# Fitting a nanobody to an ABM domain

The surface this nanobody covers runs from a helical stretch, through a short loop, onto a beta strand. It belongs to an ABM domain-containing protein from Erythrobacteraceae, and it mixes hydrophobic side chains with glutamines, acidic residues and exposed backbone.

The target: MLIVLAEANLGEGALDAGRDAFPAMVEASRAEEGCLGYSYAVDILDASKFVIVEKWVDDAALAFHFQTPHMAKFQQALQGLDIEITELAKYQADDGSPLM

The starting nanobody: DVQLVESGGGLVQPGGSLRLSCAASGFKAKPLLVGWFRQAPGKEREFIGAINRVSGRTFYAVSEWGRFTISRDNSKNTLYLQMNSLRPEDTAVYYCAAVLIGPIVRPENANYWGQGTLVTVSS

This is the structural model for those sequences.
Amino acid sequence: MLIVLAEANLGEGALDAGRDAFPAMVEASRAEEGCLGYSYAVDILDASKFVIVEKWVDDAALAFHFQTPHMAKFQQALQGLDIEITELAKYQADDGSPLM
Amino acid sequence: DVQLVESGGGLVQPGGSLRLSCAASGFKAKPLLVGWFRQAPGKEREFIGAINRVSGRTFYAVSEWGRFTISRDNSKNTLYLQMNSLRPEDTAVYYCAAVLIGPIVRPENANYWGQGTLVTVSS
């Protein structure tokens, strides 16, 4: 499976300005057949820091995600948001093991 | 408002070099990928290469064969395309493009386009 980890800086008011776009994107992404997890969060110690965690079955699922209508709508909404991705990486991962 | 403005196009002889610039301004959301396309007369718009703003990594279309180099000046929000060993078939309008998130390889991926700069390679 694939894990995507990202961080972004939110400008003043950007979280509120995205109050419709962010939940809509998360809900639609979670409904994709190849999505194993999809979450946006704000860092509890830094309200300007957006943390993004995604899990995908494979590279084809991730490629499909970028072709969806909800991705296109989200890209349009992003144009009006003061947001800057500061970290973004994809990791190949197994299914994981119990911590102990 | 978002603007991408290409410059540096012109007439150059075969075997010559040319450096194109793309000045970016007015972005509210910072783009993840910024890159170059070209369109030769009678042909479709073709991907050349791009740079990822976060990782700093560049990548190129397979057919490019190493004659072109993309770089970015972080202090000026300017993307460059260095073109060496130019050939008549490199004659095209060169476009700067930006993608907020996602791939850039196809023209429909781009969220923003510049107006283009003409490069003519001729004796």

All structures and binding effects here are computed predictions, not measurements. Residues are numbered sequentially along each chain, without an antibody scheme. Each candidate makes its substitutions in the running best, initially the starting nanobody, whose binding loops are CDR1, CDR2 and CDR3.

## Valine 54 to leucine, leucine 100 to serine, asparagine 111 to methionine

In CDR2, Val54 rests on the target's Ile85, Thr86 and Glu87. In CDR3, Leu100 lies against target Leu78 and Gln79, while Asn111 grazes the same helix.

The predicted call is much weaker binding. No reliable pose emerges. Serine may leave target Leu78 poorly covered, though the other substitutions could share the blame.

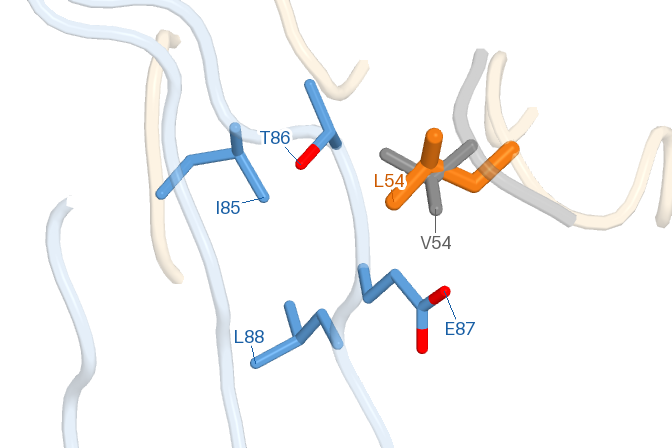
Valine 54 to leucine beside target Ile85 to Leu88, with the old side chain gray, the new one orange and target residues blue. Each close-up shows one of several predicted models, with close polar atoms joined by dashes; only those that persist from model to model count as bonds in the text.

## Lysine 30 to proline, glycine 102 to phenylalanine, proline 103 to tryptophan

Lys30 in CDR1 pairs backbones with target Ile83 and touches target Glu84. The binder's Pro103 sits on target Phe66, which Gly102 only brushes.

Adding these substitutions should make binding far weaker, and the nanobody's placement becomes uncertain. Proline restricts the backbone and lacks an amide hydrogen, so it may upset the strand pairing.

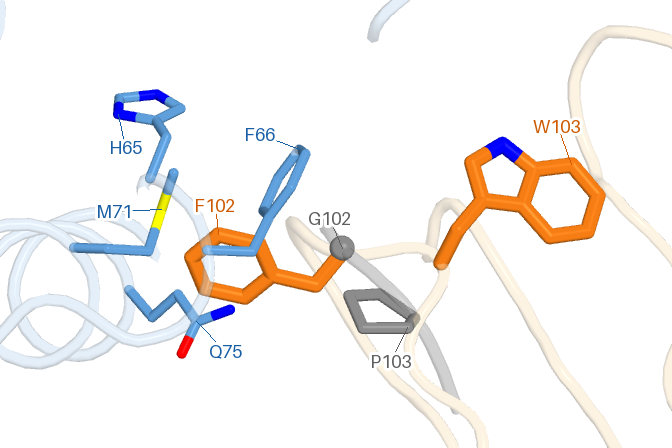
Proline 103 to tryptophan and glycine 102 to phenylalanine, overlaid on the earlier pose near target Phe66, Met71 and Gln75.

## Leucine 100 to arginine, tyrosine 112 to asparagine

Both original CDR3 residues lean on target Gln79, and Leu100 also covers target Leu78.

The thing to know about this pair is that it greatly weakens the predicted interaction. No convincing complex forms, perhaps because a charge and a small amide poorly replace the nonpolar surfaces against the helix.

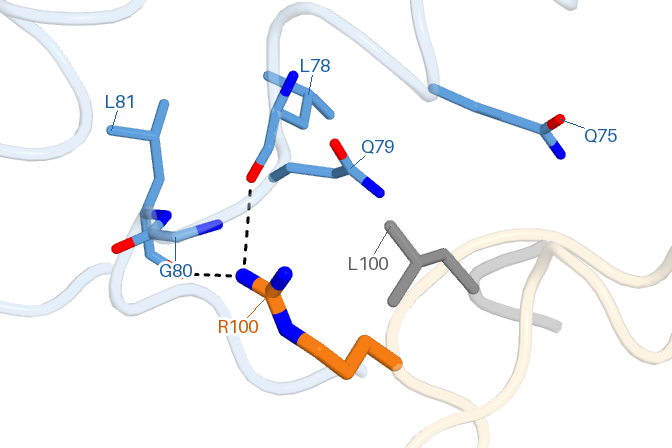
Leucine 100 to arginine near target Gln75, Leu78 and Gln79.

## Alanine 29 to methionine, arginine 53 to tryptophan, proline 103 to tyrosine

The binder's Ala29 pairs backbones with target Leu81. Its Arg53 forms a salt bridge with target Glu84 and hydrogen-bonds to the target's Ile85 backbone, while Pro103 meets target Phe66.

This candidate is expected to weaken binding sharply. It has no dependable pose, but all three side chains grow, so crowding is plausible.

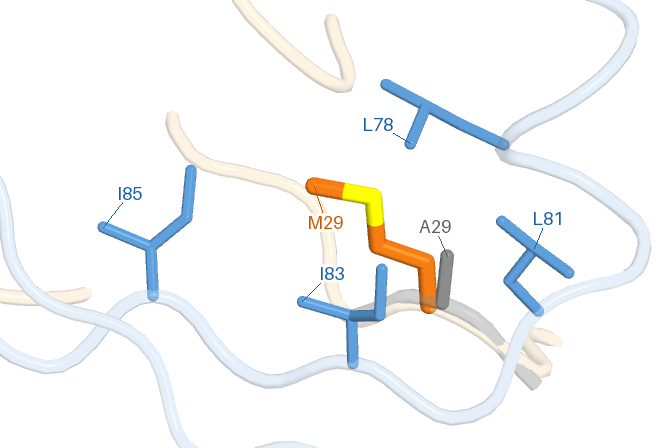
Alanine 29 to methionine near target Leu78, Leu81, Ile83 and Ile85.

## Lysine 28 to arginine, leucine 32 to methionine

In CDR1, Lys28 lies along the target loop from Gly80 to Asp82, hydrogen-bonding to the Gly80 backbone. Leu32 touches target Leu88.

Here the prediction is reduced binding. Both replacements keep those neighbors, but the hydrogen bond disappears. Arginine's broader tip may suit the loop less well, or flexible methionine may sit less snugly.

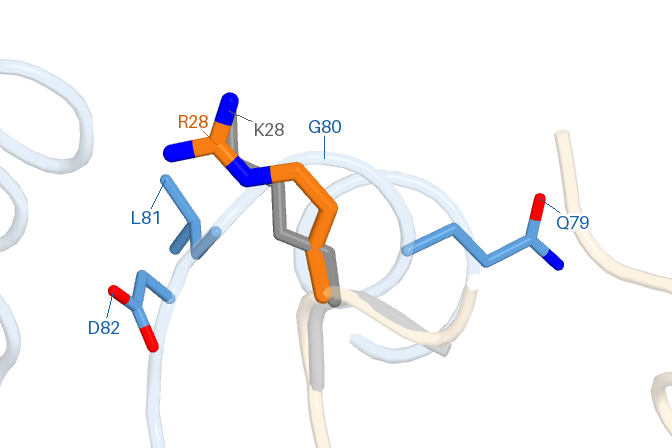
Lysine 28 to arginine beside target Gln79 to Asp82.

## Valine 105 to isoleucine, arginine 106 to asparagine

Neither CDR3 residue has a steady partner on the target.

Making these substitutions should leave binding about the same, so they are not kept. The binder's Ile101 gains contact with target Gln75, but neither new side chain engages, which probably explains the indifference.

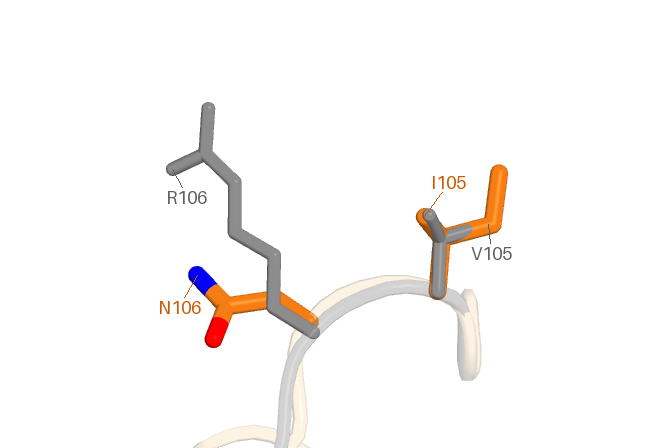
Arginine 106 to asparagine and valine 105 to isoleucine, with no target residue close enough to draw.

## Valine 34 to methionine, glycine 102 to tyrosine

The binder's Val34 makes no lasting target contact, and Gly102 only skims target Phe66.

What matters about this pair is that it strengthens the modelled interaction, and it becomes the running best. Tyr102 settles against target Phe66, Met71 and Gln75, hydrogen-bonds to the target's Ala72 backbone, and uses its own backbone to bond with Gln75. The binder's Leu100 and Ile101 also gain contact with that glutamine. The ring likely fills unused space, although Met34 could contribute indirectly.

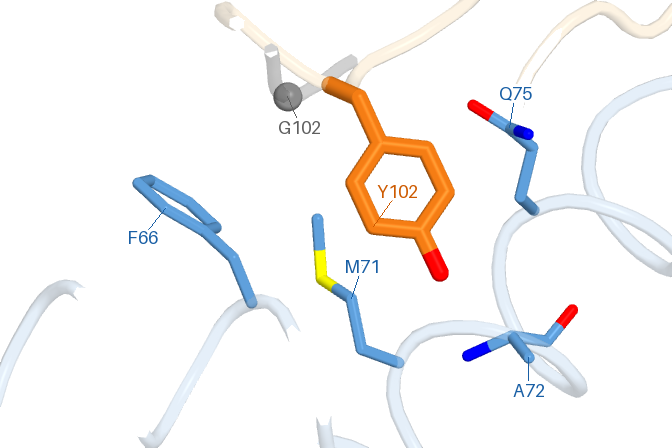
Glycine 102 to tyrosine among target Phe66, Met71, Ala72 and Gln75.

## Valine 99 to serine, proline 103 to aspartate, proline 107 to methionine

Within CDR3, Val99 grazes target Gln75, Pro103 rests on target Phe66, and Pro107 has no steady partner.

These substitutions are expected to improve binding, and all are carried forward. Their own contacts hardly change, but others shift. The binder's Leu32 reaches target Ile85, Tyr102 reaches target Leu88, and Asn111 hydrogen-bonds to target Gln79, while its Arg53, Leu100 and Ile101 each lose some packing. Removing two prolines may let the loop settle differently.

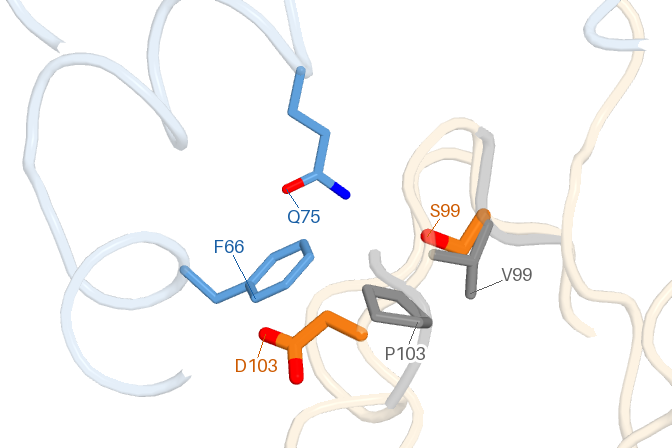
Proline 103 to aspartate and valine 99 to serine, with target Phe66 and Gln75.

## Lysine 28 to serine, leucine 100 to methionine

The binder's Lys28 still lines the target loop, and Leu100 covers target Leu78 and Gln79.

The computed verdict is a large loss of binding, with no settled pose. Serine may be too short to line the loop, and methionine may not reproduce leucine's branched fit.

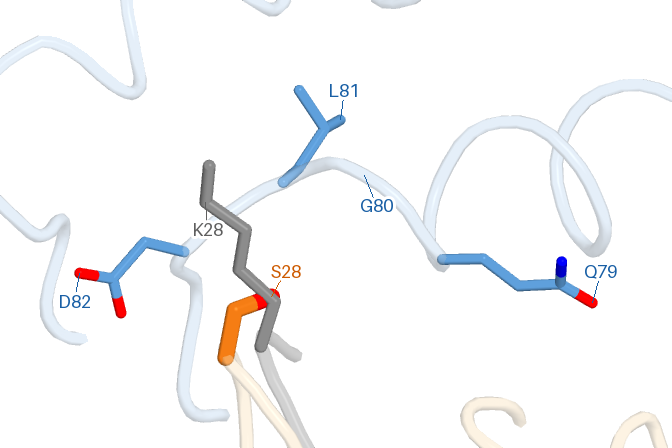
Lysine 28 to serine, overlaid on the earlier pose beside target Gln79 to Asp82.

## Lysine 28 to serine, aspartate 103 to phenylalanine

The same shortening of loop-facing Lys28 now accompanies a substitution at the binder's Asp103, which touches target Phe66.

Together they should make binding much weaker. Again no trustworthy pose appears. The shared serine is a natural suspect, but it is never tested alone.

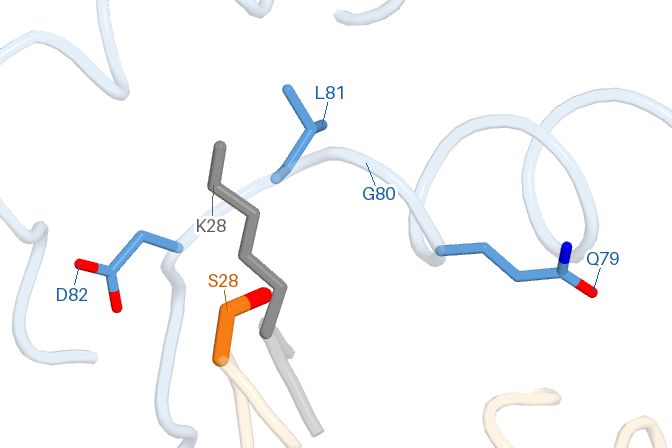
Lysine 28 to serine in this candidate, superimposed on the earlier pose near target Gly80, Leu81 and Asp82.

## Tyrosine 102 to valine, tyrosine 112 to histidine

In the running best, Tyr102 contacts target Leu88 and Tyr112 lies against target Gln79.

The point about this pair is that it severely weakens the predicted interaction. Val102 touches target Phe66 instead, and His112 scarcely reaches Gln79. The binder's Ile101 gains helix contacts, but Leu32 loses target Ile85, Asp103 loses target Phe66, and Asn111 loses a hydrogen bond to the target's Gln75 backbone. The larger rings may hold the wider interface in position.

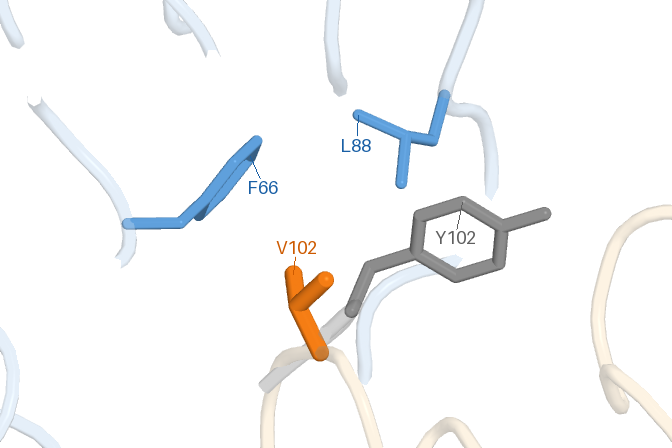
Tyrosine 102 to valine, with target Phe66 and Leu88.

## Leucine 32 to glutamine, arginine 53 to isoleucine

The binder's Leu32 touches target Ile85 and Leu88, while Arg53 bonds to target Glu84 and the Ile85 backbone.

This candidate is expected to bind far less well, and it cannot be placed reliably. Polar glutamine may sit badly among hydrophobic neighbors, or isoleucine, which branches next to the backbone, may strain CDR2.

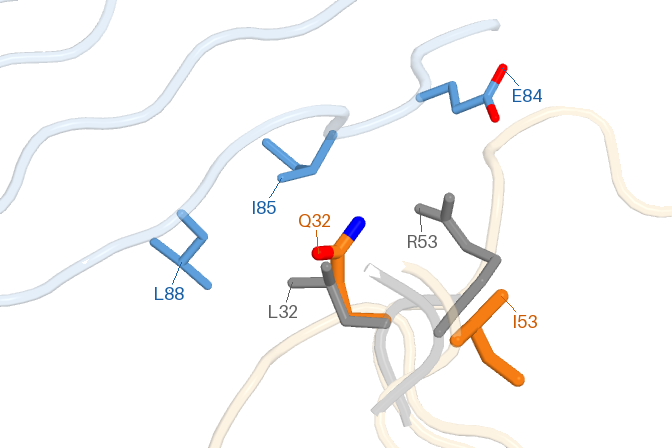
Leucine 32 to glutamine and arginine 53 to isoleucine, overlaid on the earlier pose near target Glu84, Ile85 and Leu88.

## Asparagine 52 to glycine, serine 55 to asparagine

Neither CDR2 residue touches the target consistently.

The predicted call is enhanced binding, and both substitutions join the running best. The new residues also make no steady contact. Elsewhere, the binder's Ala29 gains target Leu78 and Leu32 lets go of target Leu88. These contacts do not explain the gain, though a change in loop shape might.

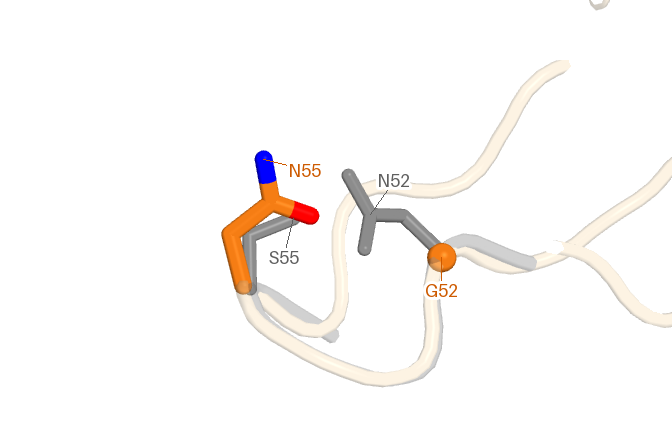
Asparagine 52 to glycine and serine 55 to asparagine, with no target residue near enough to show.

## Isoleucine 101 to leucine, aspartate 103 to serine

The binder's Ile101 now nestles against target Met71 and Gln75, and Asp103 against target Phe66.

Introducing this pair should make binding far weaker. Leu101 adds target Leu78 and Tyr102 picks up target Phe66 and Met71, but Ser103 disengages. The binder's Ala29 also loses target Leu78, Arg106 loses a contact with target Gln67, and Asn111 loses its hydrogen bond to target Gln79. CDR3 may be repacking at the expense of the surrounding interface.

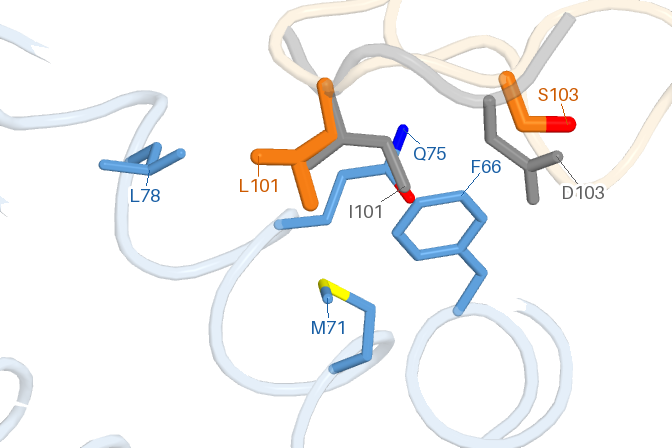
Isoleucine 101 to leucine and aspartate 103 to serine, with target Phe66, Met71, Gln75 and Leu78.

## Leucine 32 to alanine, arginine 53 to leucine

The binder's Leu32 rests on target Ile85, while Arg53 bonds to that residue's backbone and to target Glu84.

The thing to know here is that the predicted interaction stays about the same, and the running best stands. Neither replacement holds a target contact, and the binder's Ala29 loses target Leu78. The salt bridge therefore looks dispensable, perhaps because water satisfies those charges nearly as well.

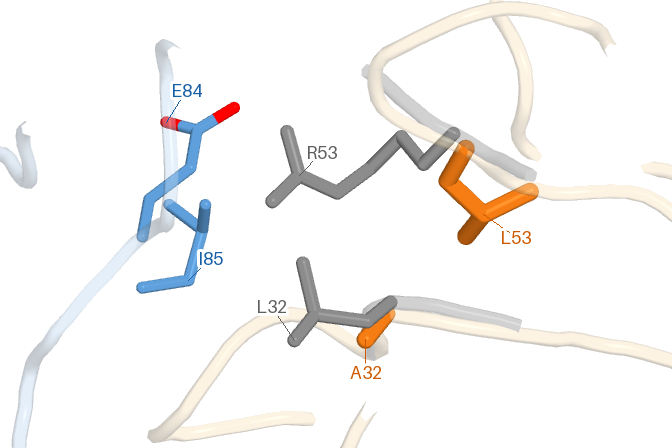
Arginine 53 to leucine and leucine 32 to alanine near target Glu84 and Ile85.

## Arginine 53 to isoleucine, isoleucine 101 to glutamine

The binder's Arg53 engages the target strand at Glu84 and Ile85, and Ile101 meets the helix at Met71 and Gln75.

The pair is expected to weaken binding greatly, leaving no clear pose. Burying a polar amide at 101 could be costly, although isoleucine at 53 also appears in an earlier steep loss.

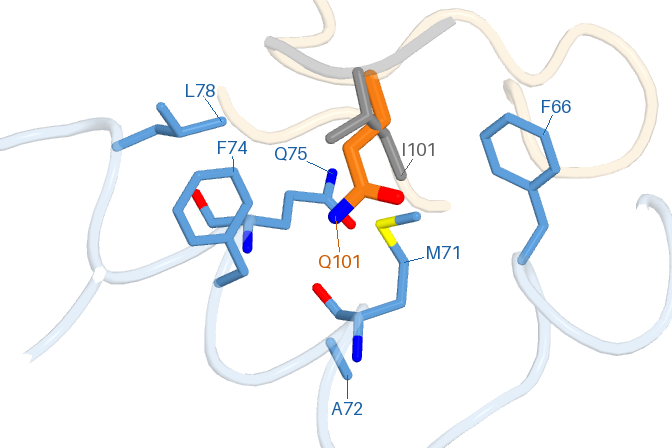
Isoleucine 101 to glutamine, overlaid on the earlier pose near target Met71, Phe74, Gln75 and Leu78.

## Alanine 29 to serine, arginine 53 to tryptophan, arginine 106 to alanine

The binder's Ala29 touches target Leu78 and pairs with the Leu81 backbone. Arg53 bridges to target Glu84, and Arg106 leans on target Gln67.

The prediction comes back as greatly reduced binding, without a credible pose. A hydroxyl beside Leu78, a bulky ring at 53 or the missing Gln67 contact could each contribute.

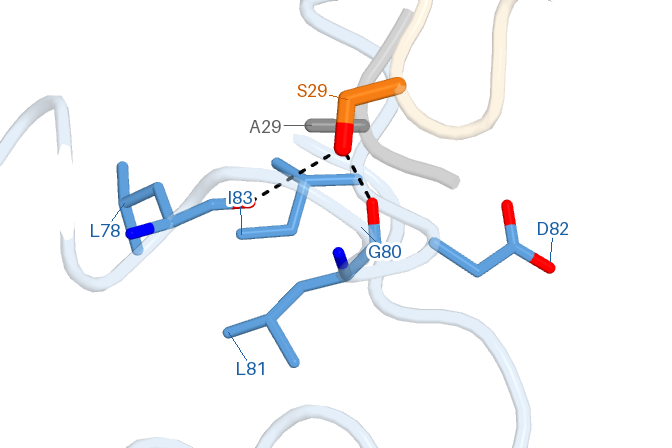
Alanine 29 to serine near target Leu78, Leu81 and Ile83.

## Lysine 28 to arginine, lysine 30 to arginine, arginine 106 to serine

The two CDR1 lysines follow the target from Gly80 to Glu84, while Arg106 touches target Gln67.

Adding these substitutions should make binding much weaker, and the bound arrangement is uncertain. CDR1 keeps its charge, so side-chain shape may matter there, unless the substitution at 106 is responsible.

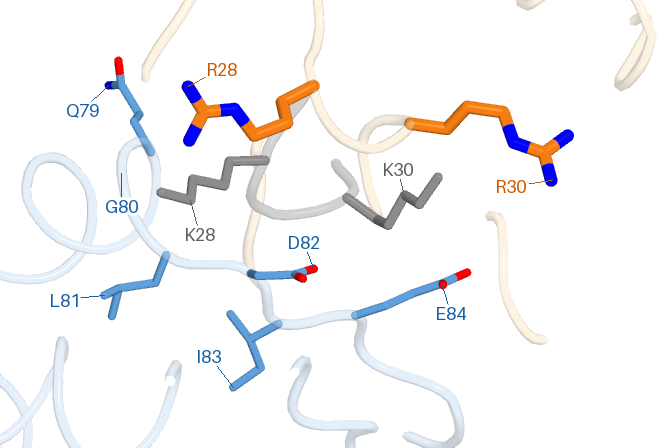
Lysine 28 to arginine and lysine 30 to arginine along target Gln79 to Glu84.

## The overall best design

The best design is the candidate that adds asparagine 52 to glycine and serine 55 to asparagine. It inherits valine 34 to methionine, glycine 102 to tyrosine, valine 99 to serine, proline 103 to aspartate and proline 107 to methionine. Its predicted binding is far better than the starting nanobody's, and its interface is modelled with confidence.

Its sequence: DVQLVESGGGLVQPGGSLRLSCAASGFKAKPLLMGWFRQAPGKEREFIGAIGRVNGRTFYAVSEWGRFTISRDNSKNTLYLQMNSLRPEDTAVYYCAASLIYDIVRMENANYWGQGTLVTVSS

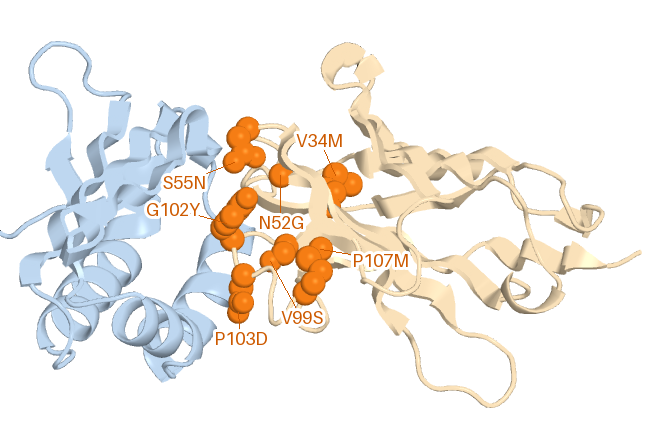
The final complex, with the target pale blue, the binder pale orange and side chains that differ from the start as orange spheres.

## What this target wants

Along the target's loop and strand, the predictions favor backbone pairing through binder positions 29 and 30, with a small alanine at 29 flanked by lysines, and Val54 resting farther along the strand. The binder's Leu32 and Arg53 can give up their contacts at little predicted cost, but candidates with isoleucine or tryptophan at 53 fare badly.

In CDR3, they favor branched hydrophobic Leu100 and Ile101 against the helix, tyrosines at 102 and 112, aspartate at 103, and an amide at 111 to hydrogen-bond with target Gln75 and Gln79. Positions outside the interface deserve attention too, since every improving candidate changes at least one.

The predictions disfavor candidates that replace Lys28, put proline at 30, make 100 or 101 polar, place an aromatic ring at 103, or shrink the two tyrosines. Because every substitution is tested alongside others, each of these preferences remains an inference.